# Reading a nanobody interface, substitution by substitution

A phenylalanine sits on a helix of a bacterial DUF5615 domain-containing protein, our target, in a largely helical site that also offers leucine, serine and several arginines. What should a nanobody put against such a surface? The structures and binding outcomes here are all computed, not measured.

The target: MKCLIDNQLPPALARFLTSRGVEAIHVTEVGLAEARDRDIWNYTLEHNYVLVTKDDDFLNISSQSPGGQFVWVRLGNCRAPELLQAFDRVWSATEACLNKGDRVVEIR

The starting nanobody: QVQLQESGGGLVQAGGSLRLSCAASRSLDDAYGLNWYRQPPGMQRELVATINNNGDANYADSVKGRFTISRDRARNTVYLQMNSLKPEDTGVYYCNAFWFNEEIDDLDAYWGQGTQVTVSS

Computed backbone of the complex, before any changes:
Amino acid sequence: MKCLIDNQLPPALARFLTSRGVEAIHVTEVGLAEARDRDIWNYTLEHNYVLVTKDDDFLNISSQSPGGQFVWVRLGNCRAPELLQAFDRVWSATEACLNKGDRVVEIR
Amino acid sequence: QVQLQESGGGLVQAGGSLRLSCAASRSLDDAYGLNWYRQPPGMQRELVATINNNGDANYADSVKGRFTISRDRARNTVYLQMNSLKPEDTGVYYCNAFWFNEEIDDLDAYWGQGTQVTVSS
């Protein structure tokens, strides 16, 4: 599994997932920091990434262009340490859902 | 200046066991990842095992059922118990952990110097 971390989330999340043995990069690492949401989605489809994002636009985008997966982060505005603590608690279950083929996994 | 120190490596016959230890100079309760990696001769480093703060462990397929990662909070140490060792398990084993660095608002990765494990047939 490979993860792409969207702009609304900190680069530290990519390093956290790497600490859990998940290949992960932030959109800034691949020149997508200013990309439109559809371009980000197409990149995830082309390179077989799971997108991790706060943006609910991907609900509609993914239904129009199927075949990919994303994690929808609904944790509100919080500092990076609080975000990472939340991911530490839920990532094992989130990964299990993704491995079962769930198209959208919500973290709230 | 976080330090991770591995120990417990050595030469062992195939089918044998070793227990690796990684002592940390910073509390492992604050870490965001606790991992063992290995680097086989002439190959890139590969993840062997990970354990989170809840105690959930994950393993590479090649070691499942033979290796166990654990931690001792009182000793501030993470372990890798390696049973039924095979020649393909030969390599340098590295302890790895991540802590949040508030100065850069990001995670810092720390690595031990590694411990050699050699499994002879």

Numbering is sequential along each chain, not by an antibody scheme. Substitutions are always in the binder, and each candidate is built from and compared with the incumbent, the best design so far.

## Y32Q and L107N

In CDR1, Y32 rests on target F16 and L84 and makes a backbone hydrogen bond to target S19. In CDR3, L107 lies against target R15, F16 and L84. Is Y32Q with L107N a neutral change?

Prediction: No, it is severely detrimental.

No reliable pose emerges. Two polar amides probably cover this hydrophobic patch poorly, though we cannot apportion the blame.

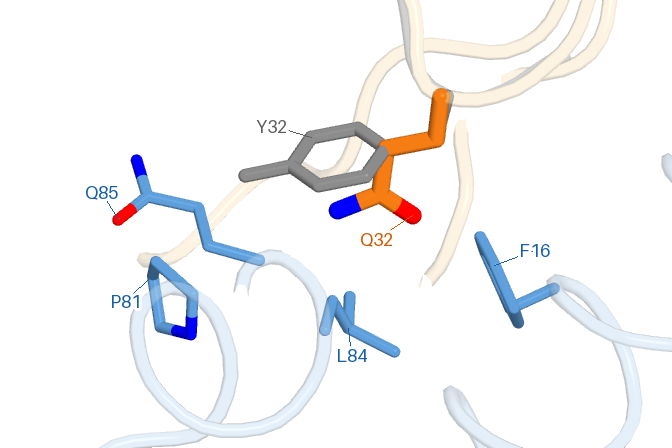
Y32Q, overlaid on the earlier pose, near target F16 and L84, with the old side chain gray, the new one orange and target residues blue. In every panel, a dashed line is a polar contact in that particular model; the text goes by what most predictions agree on, which may be fewer bonds.

## N52S

N52 in CDR2 leans on target R20. How would you summarise the consequence of N52S?

Prediction: Essentially unaltered binding.

Serine only grazes target R20 and D88, while binder E102 gains a salt bridge to target R79. The asparagine's contact seems dispensable, but the incumbent stays.

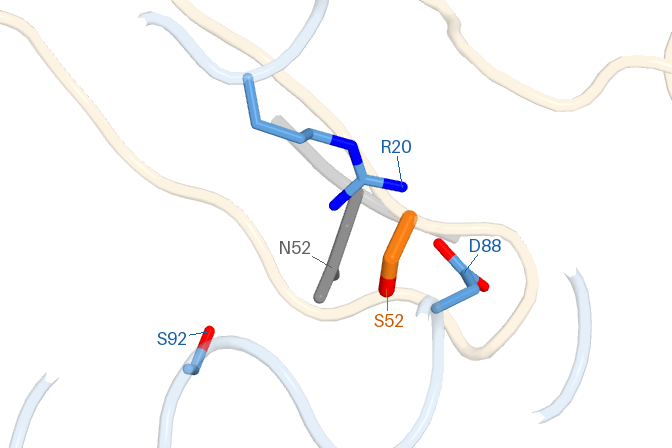
N52S beside target R20, D88 and S92.

## L107E

Is L107E worth making, given the leucine's contacts with target R15, F16 and L84?

Prediction: Probably not; binding falls sharply.

The model cannot place this candidate with confidence. Glutamate might pair with the arginine, but burying its charge against two hydrophobic residues likely costs far more.

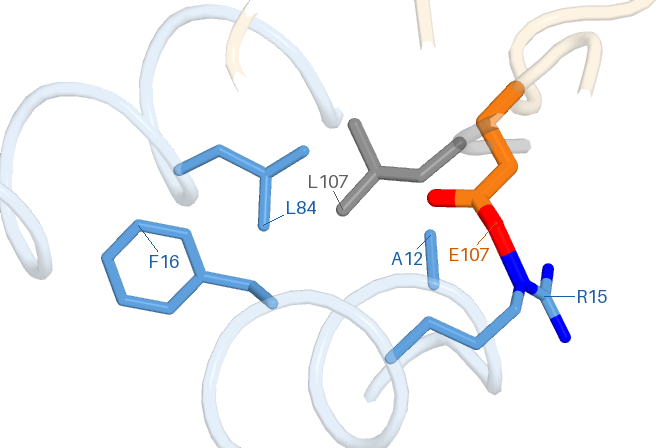
L107E among target R15, F16 and L84.

## N54E and D106F

N54 in CDR2 brushes target D88 and R89, and D106 in CDR3 sits against target A12. How do N54E and D106F alter recognition?

Prediction: Recognition worsens.

There is no dependable pose to inspect. Repulsion from target D88 or the ring's bulk could be responsible, but neither substitution is tested alone.

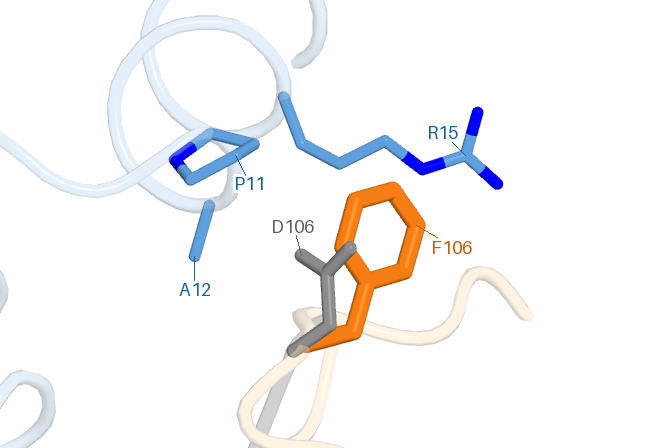
D106F near target P11, A12 and R15.

## Y32F and N58K

Y32 covers target F16 and L84 and bonds to target S19, whereas N58 in CDR2 has no lasting contact. Are Y32F and N58K neutral together?

Prediction: No, they are beneficial.

F32 keeps the hydrophobic contacts and adds target Q85, though the S19 bond goes. K58 forms a salt bridge with target E95. Elsewhere, binder N53 gains a backbone hydrogen bond to target D88, and binder E102 pairs with target R79. Either the less polar ring or the new charge could explain the gain, and both enter the incumbent.

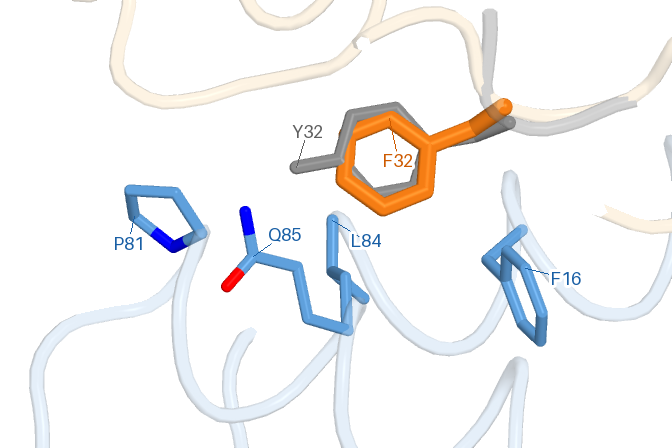
Y32F against target F16, L84 and Q85.

## G33Q, D106S and L107Y

G33 in CDR1 skims target S19. D106 touches target A12 and now pairs with R15, while L107 keeps its three target partners and a backbone bond to R15. What follows from G33Q, D106S and L107Y?

Prediction: Greatly reduced binding.

No trustworthy pose results. Glutamine and tyrosine both add bulk, so crowding is plausible, but the three effects cannot be separated.

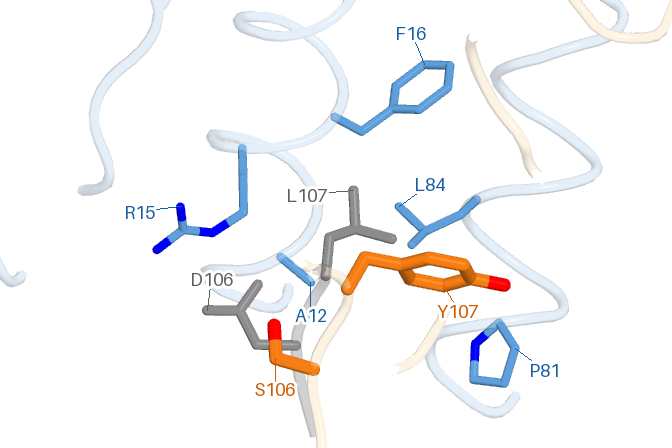
L107Y and D106S, overlaid on the earlier pose, near target A12, R15, F16 and L84.

## N35Y and F100R

N35 in CDR1 hydrogen-bonds to the backbone of target S19, and F100 in CDR3 covers target A80, P81 and L84. Are N35Y and F100R worth making?

Prediction: Probably not; a steep drop is expected.

The binder finds no convincing position. Arginine brings charge to a nonpolar surface, and tyrosine may not fit where asparagine does; either could do the damage.

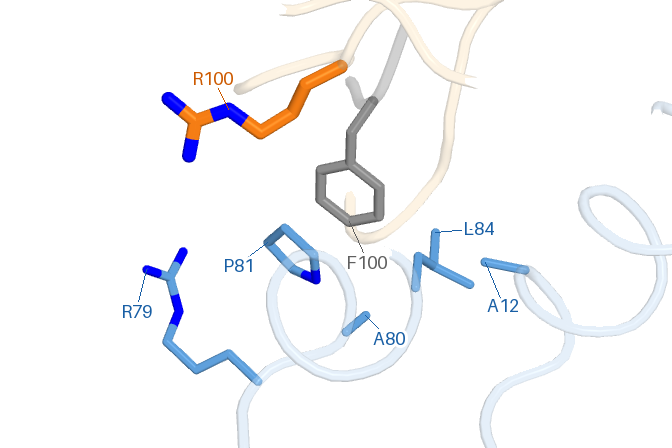
F100R, overlaid on the earlier pose, near target A80, P81 and L84.

## D106N

D106 touches target A12 and forms a salt bridge with target R15. How does D106N alter recognition?

Prediction: Recognition improves.

N106 keeps the A12 contact and gives up the salt bridge, so the contacts do not explain the gain. Perhaps a neutral amide is easier to strip of water than a carboxylate. D106N is carried forward.

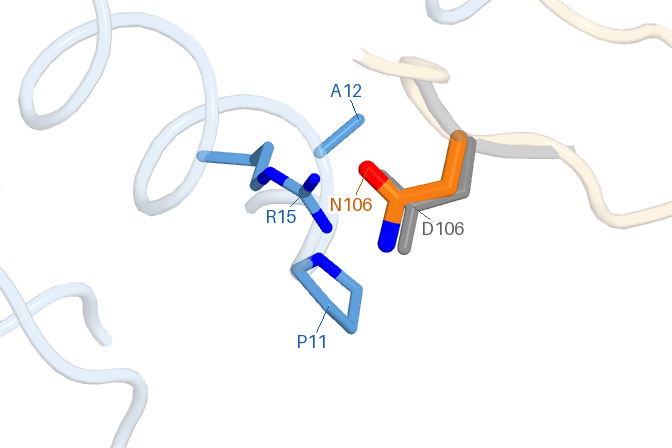
D106N beside target A12 and R15.

## N54Y

In the incumbent, N54 hydrogen-bonds to the backbone of target R89. Is N54Y neutral?

Prediction: No, it is beneficial.

The ring lies against target D88 and R89, plausibly burying more surface. Binder D56 gains a hydrogen bond to target S92 and binder K58 one to the backbone of target R20, while binder N53 loses its bond to D88. This candidate becomes the incumbent.

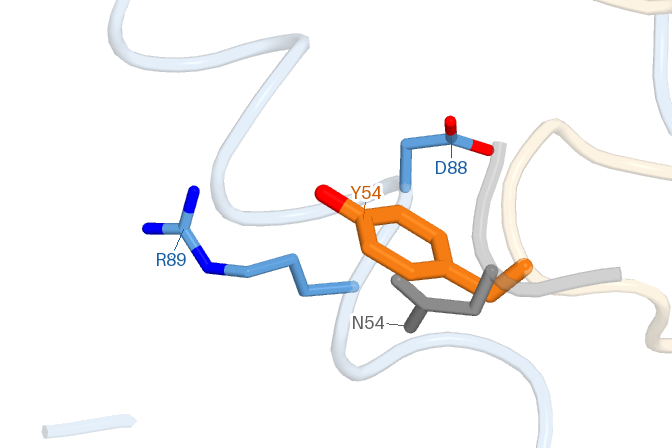
N54Y against target D88 and R89.

## N52S alongside Y54

N52 now both leans on target R20 and bonds to the backbone of target D88. What does N52S do in this setting?

Prediction: Binding is about the same.

Serine makes only glancing contact with either, and binder D56 loses its bond to target S92. These polar links apparently contribute little overall. The incumbent keeps N52.

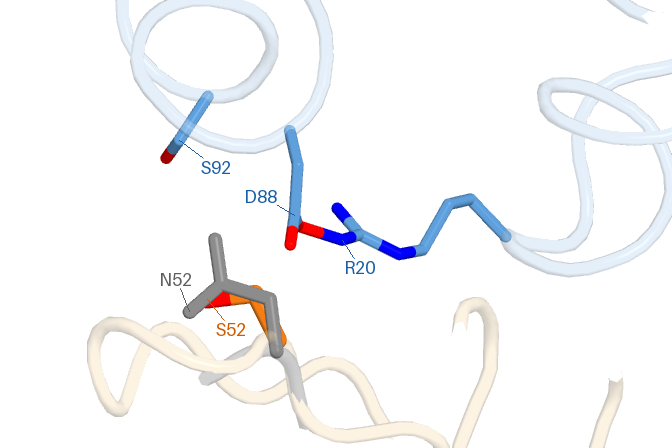
N52S near target R20, D88 and S92.

## W99Y

W99 in CDR3 has no persistent contact with the target. Is W99Y worthwhile?

Prediction: Not for binding; no real change is expected.

Tyrosine makes no lasting contact either, which probably explains the indifference. W99 stays.

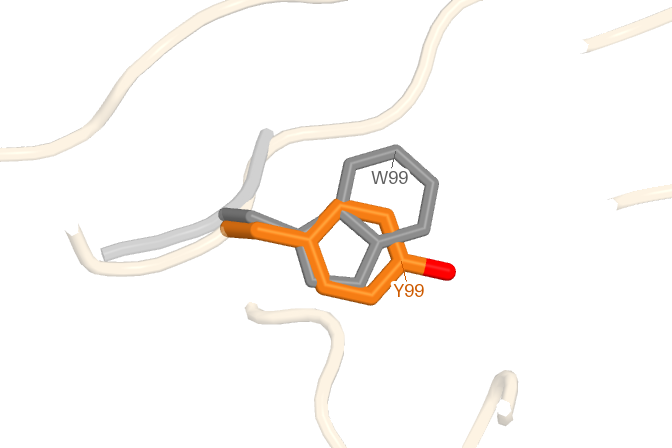
W99Y, with no target residue close enough to draw.

## N35G, N52S and Y54L

N35 bonds to the backbone of target S19, N52 engages target R20 and D88, and Y54 lies on target D88 and R89. How do N35G, N52S and Y54L alter recognition?

Prediction: Recognition improves.

G35 has no stable contact, S52 grazes its partners, and L54 rests on R89 alone. Binder F32 now reaches target D88 and binder N53 regains its bond there, although the bond from binder D56 to target S92 goes. Smaller side chains may let the binder settle differently. N52S alone is neutral, which points toward the other two or the combination. All three are carried forward.

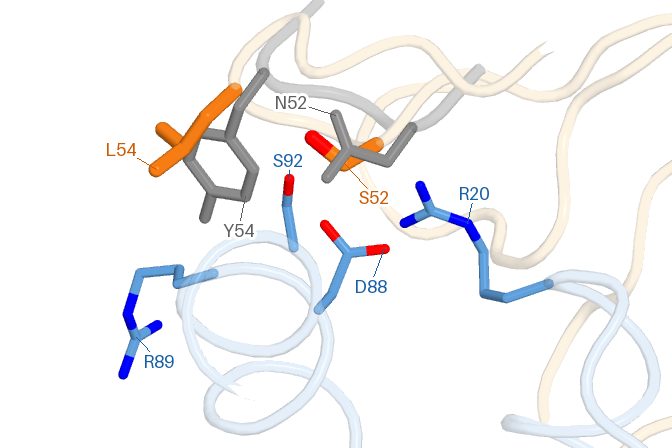
Y54L and N52S near target R20, D88 and R89.

## F98R

F98 in CDR3 lies across target R15 and S19. Is F98R neutral?

Prediction: No, it is detrimental.

R98 keeps S19 and bonds to the backbone of R15. Binder F32 and T50 gain hydrogen bonds with target S19, but F32 leaves target F16 and D88 while picking up P81. The new bonds seemingly fail to repay the lost packing, and a positive charge beside R15 may not help.

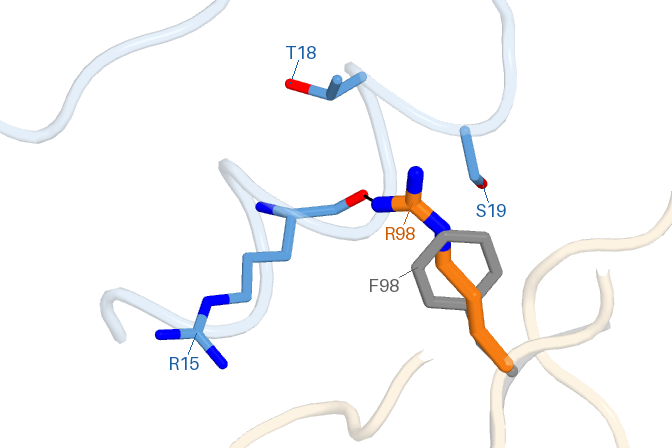
F98R beside target R15, T18 and S19.

## F98A, E103D and A109P

F98 covers target R15 and S19, while E103 and A109, also in CDR3, make no sustained contact. How would you summarise F98A with E103D and A109P?

Prediction: Much weaker binding.

None of the new residues holds onto the target. Binder F100 gains target A12, but binder F32, D56 and N106 lose their packing on target D88, S92 and R15 respectively. The missing ring is a natural suspect, although proline could also distort the loop.

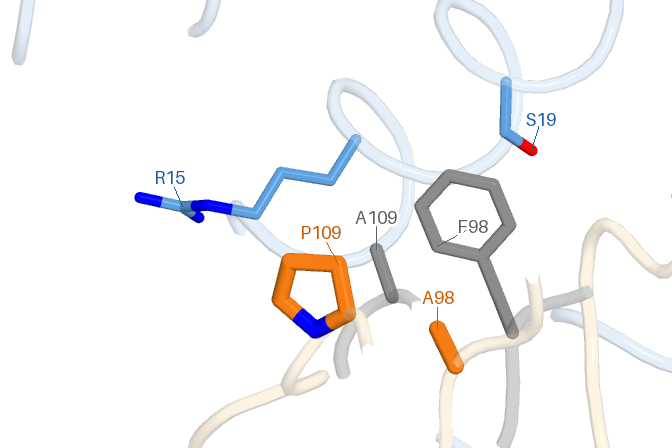
F98A and A109P, with target R15 and S19.

## G33P

G33 only skims target S19 and R20. Is G33P worth making?

Prediction: Probably not; binding drops steeply.

Proline presses on target F16, S19 and R20, yet binder F98 and N106 both lose target R15. Its rigid ring may bend CDR1 or wedge the partners apart, so touching more residues need not mean fitting better.

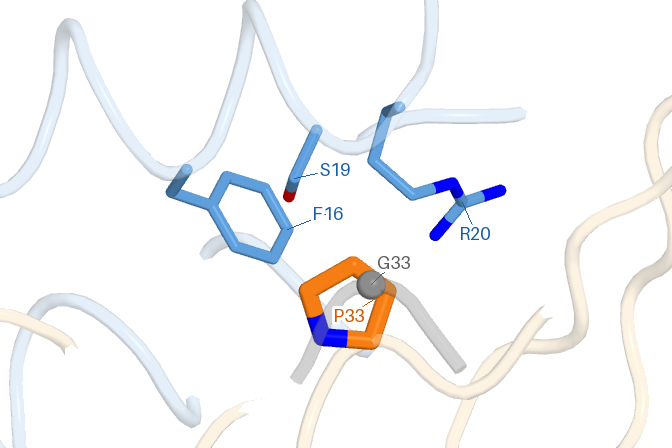
G33P against target F16, S19 and R20.

## T50V, F98Y and F100N

T50 in CDR2 touches target R20, F98 covers target R15 and S19, and F100 covers target A80, P81 and L84. How do T50V, F98Y and F100N alter recognition?

Prediction: Recognition worsens greatly.

V50 retains R20, Y98 keeps only S19, and N100 merely brushes P81. Binder K58 gains a bond to the backbone of target G21, and binder N53 loses its bond to target D88. Uncovering the hydrophobic surface beneath F100 is the likeliest cause, though it is not isolated.

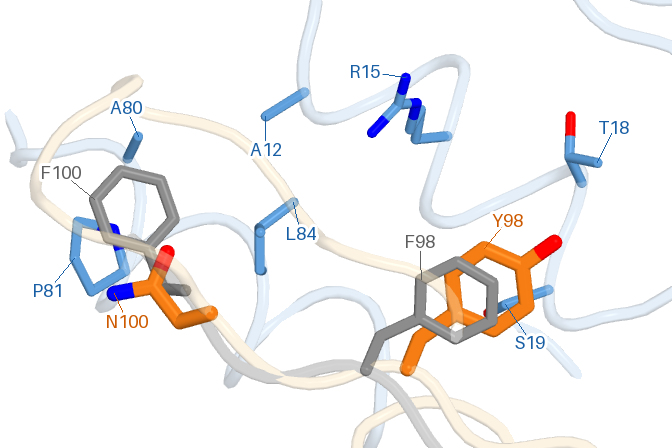
F98Y and F100N near target R15, S19, P81 and L84.

## What does this target want?

The best design carries Y32F, N35G, N52S, Y54L in place of the original N54, N58K and D106N. It is predicted to bind far better than the start, with a confidently modelled interface.

Its sequence: QVQLQESGGGLVQAGGSLRLSCAASRSLDDAFGLGWYRQPPGMQRELVATISNLGDAKYADSVKGRFTISRDRARNTVYLQMNSLKPEDTGVYYCNAFWFNEEIDNLDAYWGQGTQVTVSS

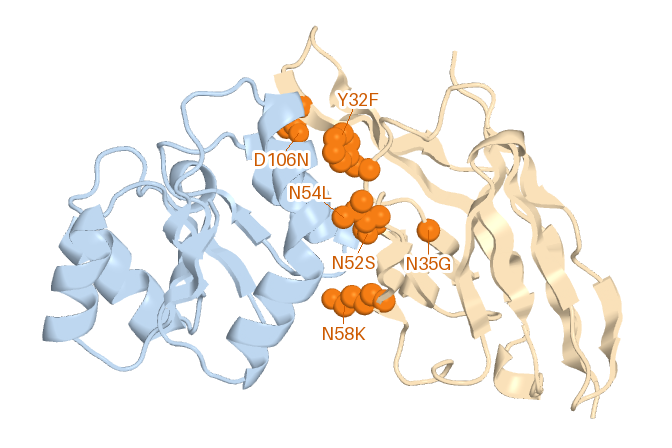
The final complex, with the target pale blue, the binder pale orange and side chains that differ from the start as orange spheres.

The predictions favor a hydrophobic core: binder F32 and L107 over target F16 and L84, F100 over target A80, P81 and L84, and F98 across target R15 and S19. Around it, they favor neutral asparagine over aspartate at binder 106, tyrosine or leucine at 54 against target R89, and, with less certainty, lysine at 58 facing target E95. Binder 52 accepts asparagine or serine, and 99 tryptophan or tyrosine.

They favor keeping glycine at binder 33, and avoiding proline there and charge at 98 or 107. Polar replacements at 32 and 100 also fare badly, though only in combinations. Above all, the models warn against trading close packing in the core for extra hydrogen bonds.